# Tuning a minibinder against glutamate racemase

The starting design is an 82-residue minibinder that lays a strand, a loop and two helices against glutamate racemase from Flavobacteriaceae. All structures and outcomes here are computed, not measured.

Target sequence: MSNNPIGIFDSGVGGTSIWKEIHLQLPNEHTIYLADSINAPYGPKGADKITELSVKNTEYLLKKKCKLIVVACNTATTNAIAYLRQTYDVPFIGIEPAIKPAALSTKTNAVGILATKGTLSSALFSKTSGRFASHIKVIEREGKGIVELIENGKLYSDEMKALLVQYLTPMLNANIDYLVLGCTHYPYLMPILLELLPKKC

Starting design: MAIRILGNQALDPDSGYPNATLYILARAFESWYERGVSEEELERRILDFARDFGASDEDLAELEREVNERLGTDVDLVERRR

Predicted structure:
């Protein structure tokens, strides 16, 4: 086995759940995790800036001799991964919101997606959603402010709860049975989401 | 009705690949294929990667079948490994 590492980058610390998946499944592989926290959040920055930052992160990891780069950020994947693959010889693995499994499994024919602006507006997300979810109702909400609150240690604040109620209410009104988290920071919300979402009637 | 919450997956077990090693090899193959790497060089690079990740002969046979069908390539990974 090569000692060359798997490189992993995210806009902040949200990609640690992706790192944990890789470590569990490939425990003998060395990894380098790069959190670009000073430039978080990526979601509102627009495709050109997101690509610029992803290039910078990629070049840092290439200097570390990474043999594989995991783009552990939905926003960077959906906006930059095609350019990265075209530009650099190292292979890239991206992550995408789980819209396909939600669309295939929904019983109410309505699914919610809480994601960044960059993800929701991207061509890649539109293509995947159109391919697998064109026959169901998809309620999209931009999670404006969520990443900032997580990165600033305000995960359990009243401000966070108010934002989540605002974003979830239209989805609940549409009778969703699946909520897709389209940002690698959003799994940190799980305890709050479980409190706010309706339990089985 | 309960609402199920779905996150993200890097090494997606529902992708149709039975394990993480095969998933990584398939993604590496596609990345190089899309850059225009020749099929002979694809074979060489994938076999080096397969050794790095400890891929089985069964993994290589499945990879060969899957990429040839999906991408229209004619690679021979199992025979060339020896």
């Amino acid at each position: 086995m090569s000692n060359n590492p798997i490189g992993i980058f995210d806009s902040g610390v949200g990609g640690t759940s992706i790192w944990k998946e890789i470590h569990l499944q490939l425990p003998n592989e060395h990894t380098i995790y790069l959190a670009d926290s000073i430039n978080a959040p990526y979601g509102p920055k627009g495709a050109d800036k997101i690509t610029e930052l992803s290039v910078k992160n990629t070049e840092y990891l290439l200097k570390k001799k990474c043999k594989l780069i995991v783009v552990a950020c939905n926003t960077a994947t959906t906006n930059a991964i095609a350019y990265l693959r075209q530009t650099y010889d190292v292979p890239f693995i991206g992550i995408e919101p789980a819209i396909k499994p939600a669309a295939l499994s929904t019983k109410t024919n309505a699914v919610g997606i809480l994601a960044t602006k960059g993800t929701l507006s991207s061509a890649l997300f539109s293509k995947t959603s159109g391919r697998f979810a064109s026959h169901i109702k998809v309620i999209e909400r931009e999670g404006k402010g969520i990443v900032e609150l997580i990165e600033n240690g305000k995960l359990y604040s009243d401000e966070m709860k108010a934002l989540l109620v605002q974003y979830l209410t239209p989805m609940l009104n549409a009778n969703i049975d699946y909520l897709v988290l389209g940002c690698t920071h959003y799994p940190y919300l799980m305890p709050i989401l479980l409190e706010l979402l309706p339990k089985k009637c | 009705m309960a609402i199920r919450i779905l996150g993200n997956q890097a090494l997606d077990p529902d992708s149709g690949y039975p394990n993480a090693t095969l998933y990584i090899l398939a993604r590496a193959f596609e990345s190089w294929y899309e850059r225009g790497v020749s099929e002979e060089e694809l074979e060489r690079r994938i076999l080096d990667f397969a050794r790095d990740f400890g891929a089985s002969d069964e993994d290589l046979a499945e990879l060969e079948r899957e990429v040839n069908e999906r991408l229209g390539t004619d690679v021979d990974l199992v025979e060339r490994r020896r």

The binder's strand, R4 to L6, pairs through backbone hydrogen bonds with target D177, L179 and L181. The following loop sets L11 against target E21, I22 and Q25. From the helices, A28, S31, W32 and F49 gather around target P91, while R35 and R45 form salt bridges with target D89.

Each trial alters the best design so far, called the reference. Residues are the binder's unless marked as the target's.

## 1. I3N, G7L, F53K

Q: Before I order I3N, G7L and F53K together, do they hurt binding?

A: Yes, predicted binding suffers badly, and the variant has no reliable pose. In the reference, I3 lies against target I176, Y178 and L197, G7 grazes target L181, and F53 rests on target E29 and K67. Making two hydrophobic contacts polar could be costly, as could crowding the glycine's spot.

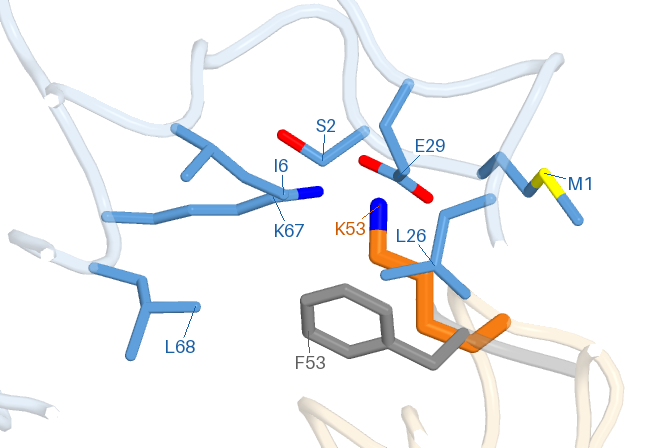
F53K is overlaid on the earlier pose near target E29, K67 and L68, with the old side chain gray, the new one orange and the target's residues blue. These views use one predicted model apiece and draw its polar contacts as dashes; the discussion ignores those that don't recur across predictions.

## 2. A2P, F53M

Q: What do A2P and F53M do to affinity?

A: They lower predicted affinity. Position 2 stays at the fringe, near target D177. M53 only brushes target E29 and K67, where phenylalanine sits snugly, suggesting that a flexible chain replaces the broad ring poorly.

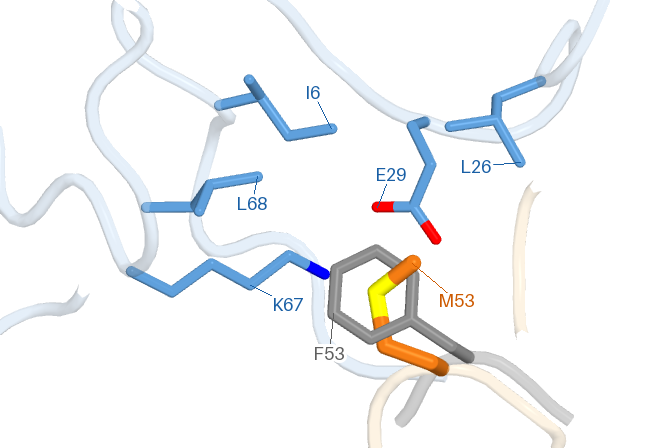
F53M is shown beside target E29 and K67.

## 3. W32Y, D52W

Q: Are W32Y and D52W predicted to strengthen or weaken binding?

A: They are predicted to weaken it greatly. W32 covers target P91 and hydrogen-bonds to the backbone of target D89, while D52 bonds to the backbone of target S2. The replacements may disrupt both anchors, but there is no trustworthy pose to check.

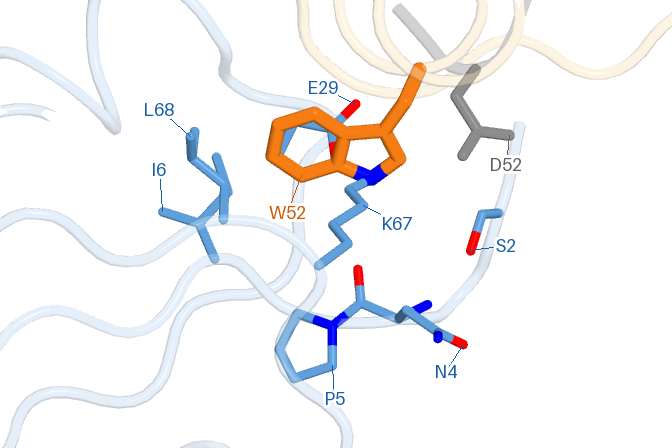
D52W is overlaid on the earlier pose near target S2 and K67.

## 4. A2L, L6R, L11Q

Q: Would one expect the A2L, L6R, L11Q variant to bind less well than the reference?

A: Yes, weaker binding is expected. R6 keeps the strand pairing but loses leucine's contacts with target A98, P101 and A102, a nonpolar patch probably ill suited to a charge. Q11 leaves target E21, I22 and Q25 for hydrogen bonds with target R85 and G94. L2 gains contact with target K199, apparently too little compensation.

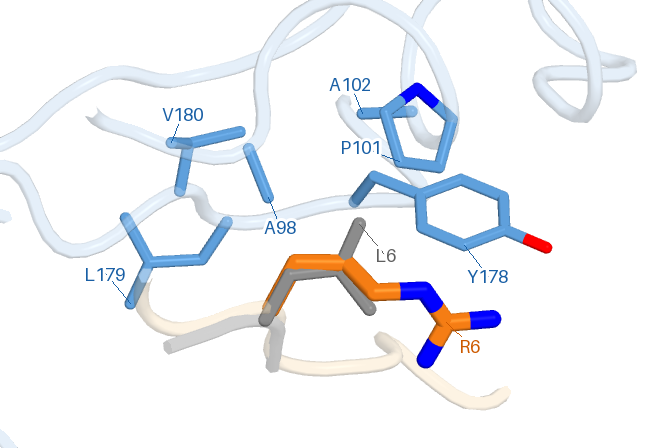
L6R is shown beside target A98, P101, A102 and Y178.

## 5. Q9N, I24A

Q: If built, would the Q9N, I24A variant beat the reference?

A: Probably not; predicted binding falls far short. Position 9 makes only glancing contacts either way. I24 nestles against target L26 and L68, whereas alanine scarcely reaches the surface, and neighbouring helix contacts rearrange. Lost hydrophobic bulk seems the likelier cause.

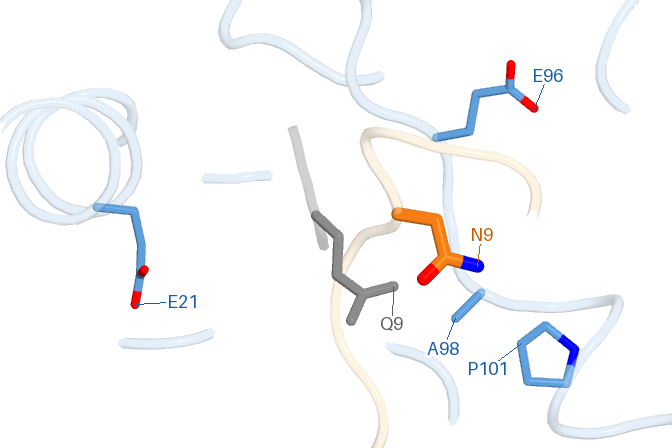
Q9N is shown near target E21, E96 and A98.

## 6. L11V, T21I

Q: Does the L11V, T21I variant gain or lose affinity?

A: It loses predicted affinity. V11 still meets target E21 and I22, but gives up target Q25 and the hydrogen bond from its own backbone to target E21. Valine may be too short here. Position 21 merely skims target L26, before and after.

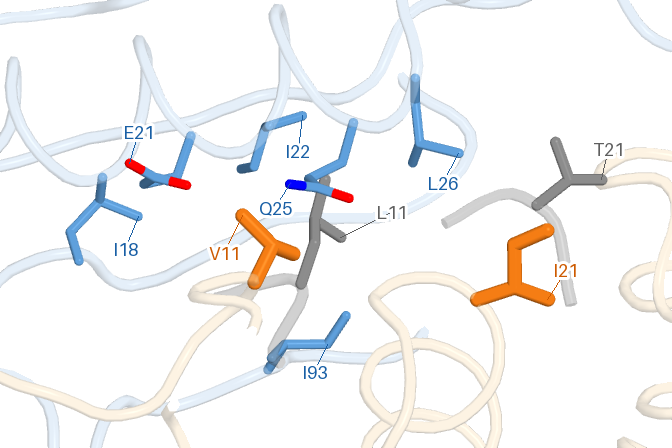
L11V and T21I are shown with target E21, I22, Q25 and L26.

## 7. N8L, A28F

Q: Before N8L and A28F go on the order sheet, do they hurt binding?

A: Yes, predicted binding drops sharply, leaving no dependable pose. Leucine cannot make N8's side-chain hydrogen bond to target N74. A28 already sits against target P91, so a ring may not fit there. Either change could be responsible.

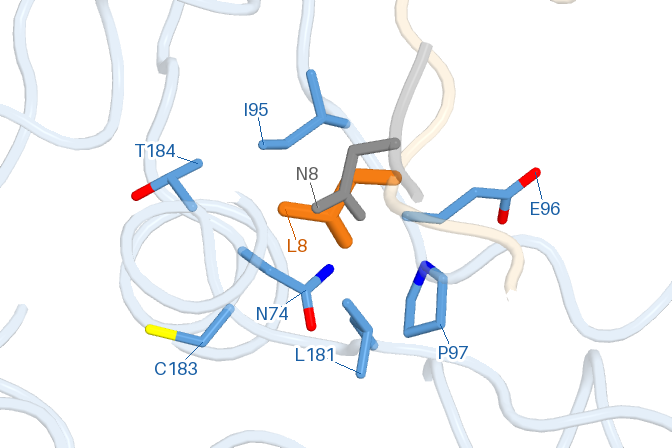
N8L is shown near target N74, I95 and T184.

## 8. I5V, Q9N, L11F

Q: What do I5V, Q9N and L11F do to affinity?

A: They raise predicted affinity, and all three enter the reference. V5 keeps target L181 and M190, trading target L193 and L197 for L179 on the target's strand. F11 retains leucine's contacts with target E21, I22 and Q25, and N9 stays peripheral. Valine suits strands, and a ring may cover the target helix better, but no single change can claim the gain.

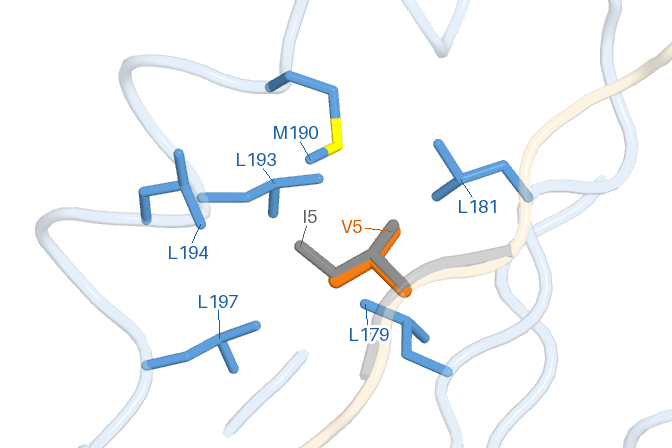
I5V is shown among target L179, L181, M190 and L193.

## 9. S31T, W32V, E34Y

Q: Are S31T, W32V and E34Y predicted to strengthen or weaken binding?

A: They are predicted to weaken it severely, and the binder's placement becomes uncertain. S31 and W32 both lean on target P91, while E34 hardly meets target Q86. Valine lacks tryptophan's ring and its hydrogen bond donor for target D89. Adjacent β-branched residues may also destabilize the helix.

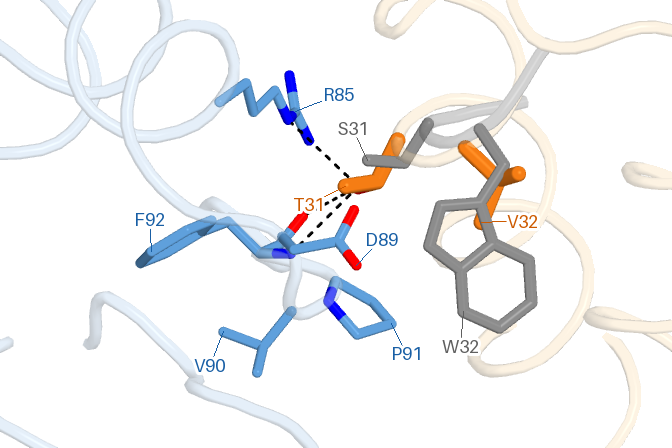
S31T and W32V are shown near target R85, D89 and P91.

## 10. R4W, N8H

Q: Would one expect the R4W, N8H variant to bind less well?

A: No, comparable binding is expected, and the reference stays. W4 preserves the contact with target Y178 and the strand pairing, which uses only backbone atoms. H8 swaps asparagine's hydrogen bonds to target N74, L181 and C183 for one to target S17. That bond and new F11 contacts with target V70 and I93 may offset the losses, which include A10's hold on target E21.

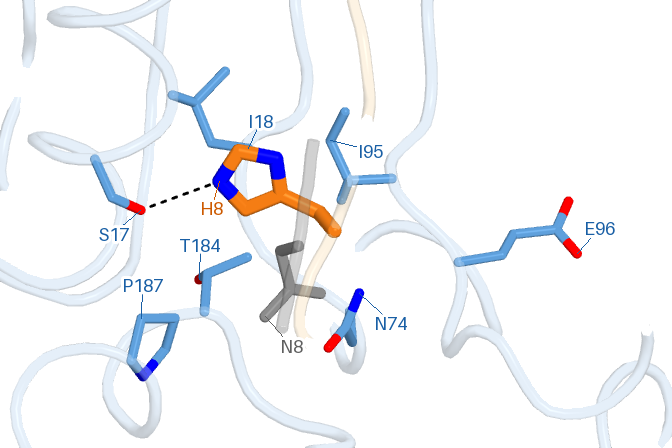
N8H is shown with target S17, I18, N74 and I95.

## 11. R4L, L6V, F11Y

Q: If built, would the R4L, L6V, F11Y variant beat the reference?

A: Probably not; modelled binding is far weaker. L4 keeps arginine's contacts and the strand stays paired, but the shorter V6 loses target P101 and A102 while picking up target V180. Y11 keeps its backbone bond to target E21 yet no longer lies against that helix, perhaps because its hydroxyl is hard to accommodate.

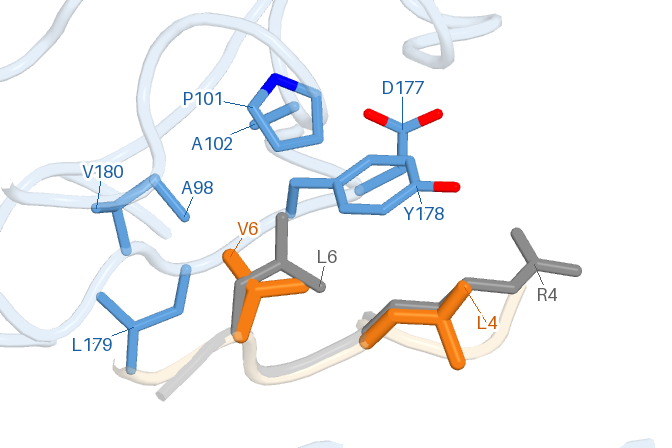
L6V and R4L are shown with target P101, A102, Y178 and V180.

## 12. S15Y, F53M

Q: Does the S15Y, F53M variant gain or lose affinity?

A: It loses predicted affinity. Y15 reaches target A98 and P101, where serine has no lasting contact. However, M53 trades target I6 and K67 for target L26, and A10 lets go of target E21 and I22. With trial 2, this hints that position 53 prefers its ring.

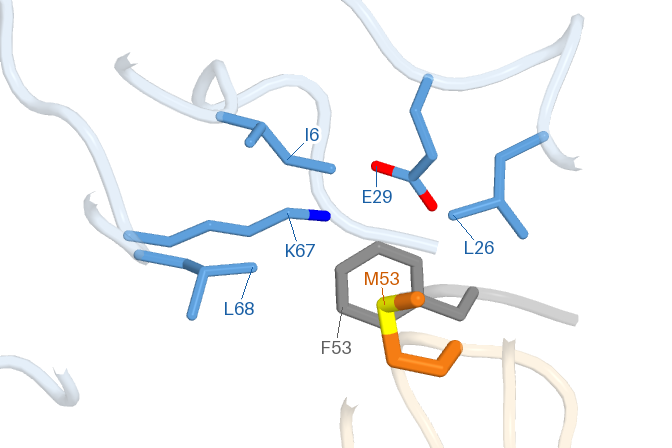
F53M is shown among target I6, L26, E29 and K67.

## 13. A2P, F49L

Q: Before I order A2P and F49L, do they hurt binding?

A: No, they help predicted binding, and both join the reference. P2 remains marginal, and L49 keeps target P91 while releasing target K67. Nearby, R51 and D52 gain backbone hydrogen bonds with target M1 and S2, although D52 loses its salt bridge to target K67. The smaller leucine may let the target's N-terminus settle closer, but proline's share is unresolved.

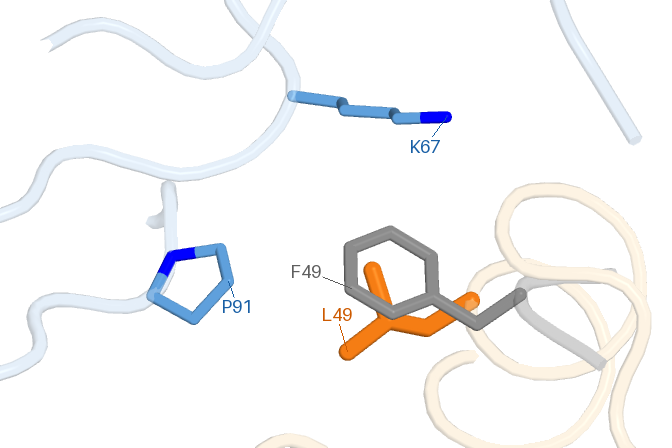
F49L is shown with target K67 and P91.

## 14. N8D, S15Y

Q: What do N8D and S15Y do to affinity?

A: They lower predicted affinity. D8 bonds to the backbone of target T184 but loses asparagine's bonds to target N74 and L181, plausibly because aspartate's side chain cannot donate a hydrogen bond. Y15 adds only a faint touch on target P101, while A10 and F11 lose their backbone bonds to target E21.

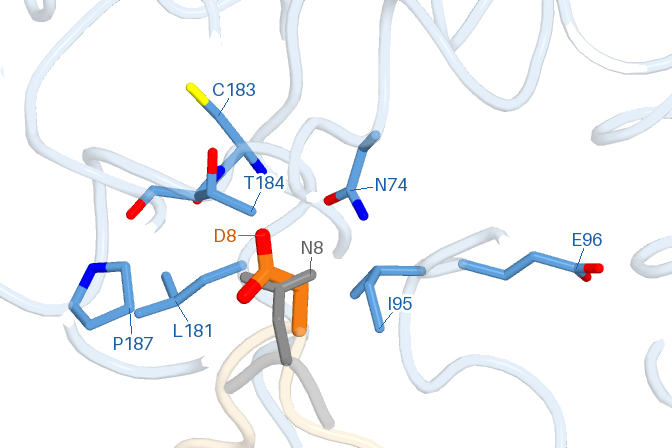
N8D is shown near target N74, L181 and T184.

## 15. S31E, W32L

Q: Are S31E and W32L predicted to strengthen or weaken binding?

A: They are predicted to weaken it. E31 turns a slight contact with target R85 into a salt bridge and bonds to the backbone of target F92. Yet L32 loses target D89 and P91, and R35 loses its bonds to the backbone of target Q86 and Y88. Removing tryptophan probably outweighs the gains.

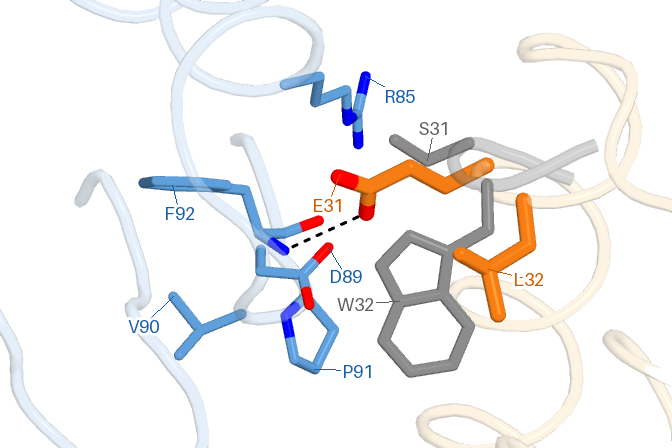
S31E and W32L are shown with target R85, D89, P91 and F92.

## 16. A28S, L71F

Q: Would one expect the A28S, L71F variant to bind less well?

A: No, similar binding is expected, so neither change is kept. S28 meets target P91 more lightly than alanine does, but seems small enough to fit. Position 71, on the third helix, has no persistent target contact in either form.

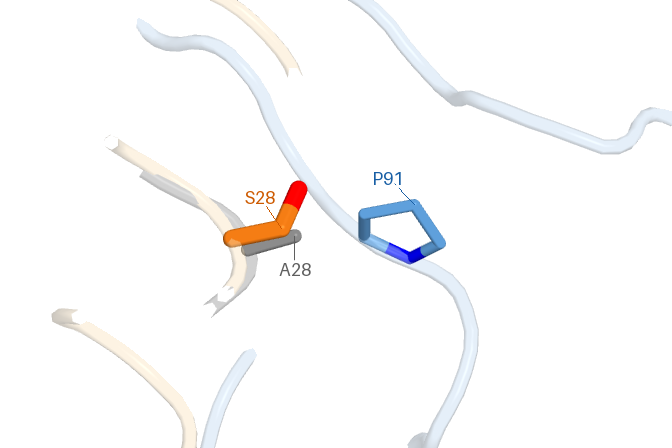
A28S is shown beside target P91.

## The resulting design and what the target wants

The best design comes from trial 13. It carries A2P, I5V, Q9N, L11F and F49L, ranks far above the start, and has a confidently predicted interface.

Final design: MPIRVLGNNAFDPDSGYPNATLYILARAFESWYERGVSEEELERRILDLARDFGASDEDLAELEREVNERLGTDVDLVERRR

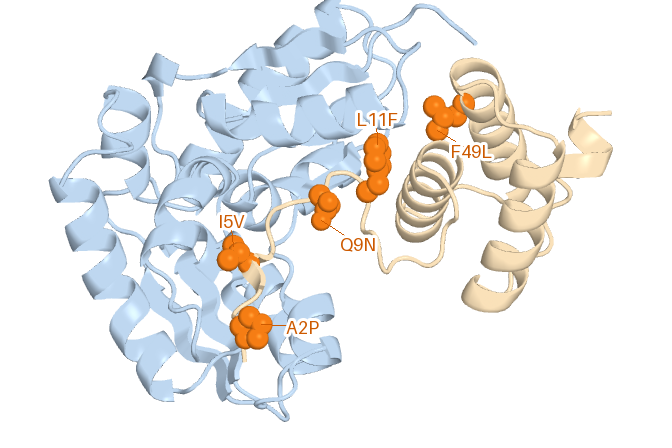
The final complex shows the target in pale blue and the binder in pale orange, with side chains that differ from the start as orange spheres.

Because every trial combines changes, preferences at single positions remain inferences. The predictions favor a binder strand paired with target D177 to L181, with valine at position 5 and a leucine at 6 long enough to reach target P101 and A102. In the loop, they favor a hydrogen bond donor at 8, asparagine or possibly histidine, and phenylalanine at 11 against target E21, I22 and Q25.

On the helices, they favor hydrophobic bulk at 24 for target L68, and a small residue at 28, tryptophan at 32 and leucine at 49 around target P91. F53 and D52 hold the region around target K67 and S2. R35 and R45 pair with target D89, though neither is varied.

The predictions argue against replacing W32 or F53, shortening L6 or I24, putting a charge at 6 or 8, adding bulk at 28, or using a short or polar side chain at 11. New contacts at positions 15 and 31 do not make up for the losses that accompany them.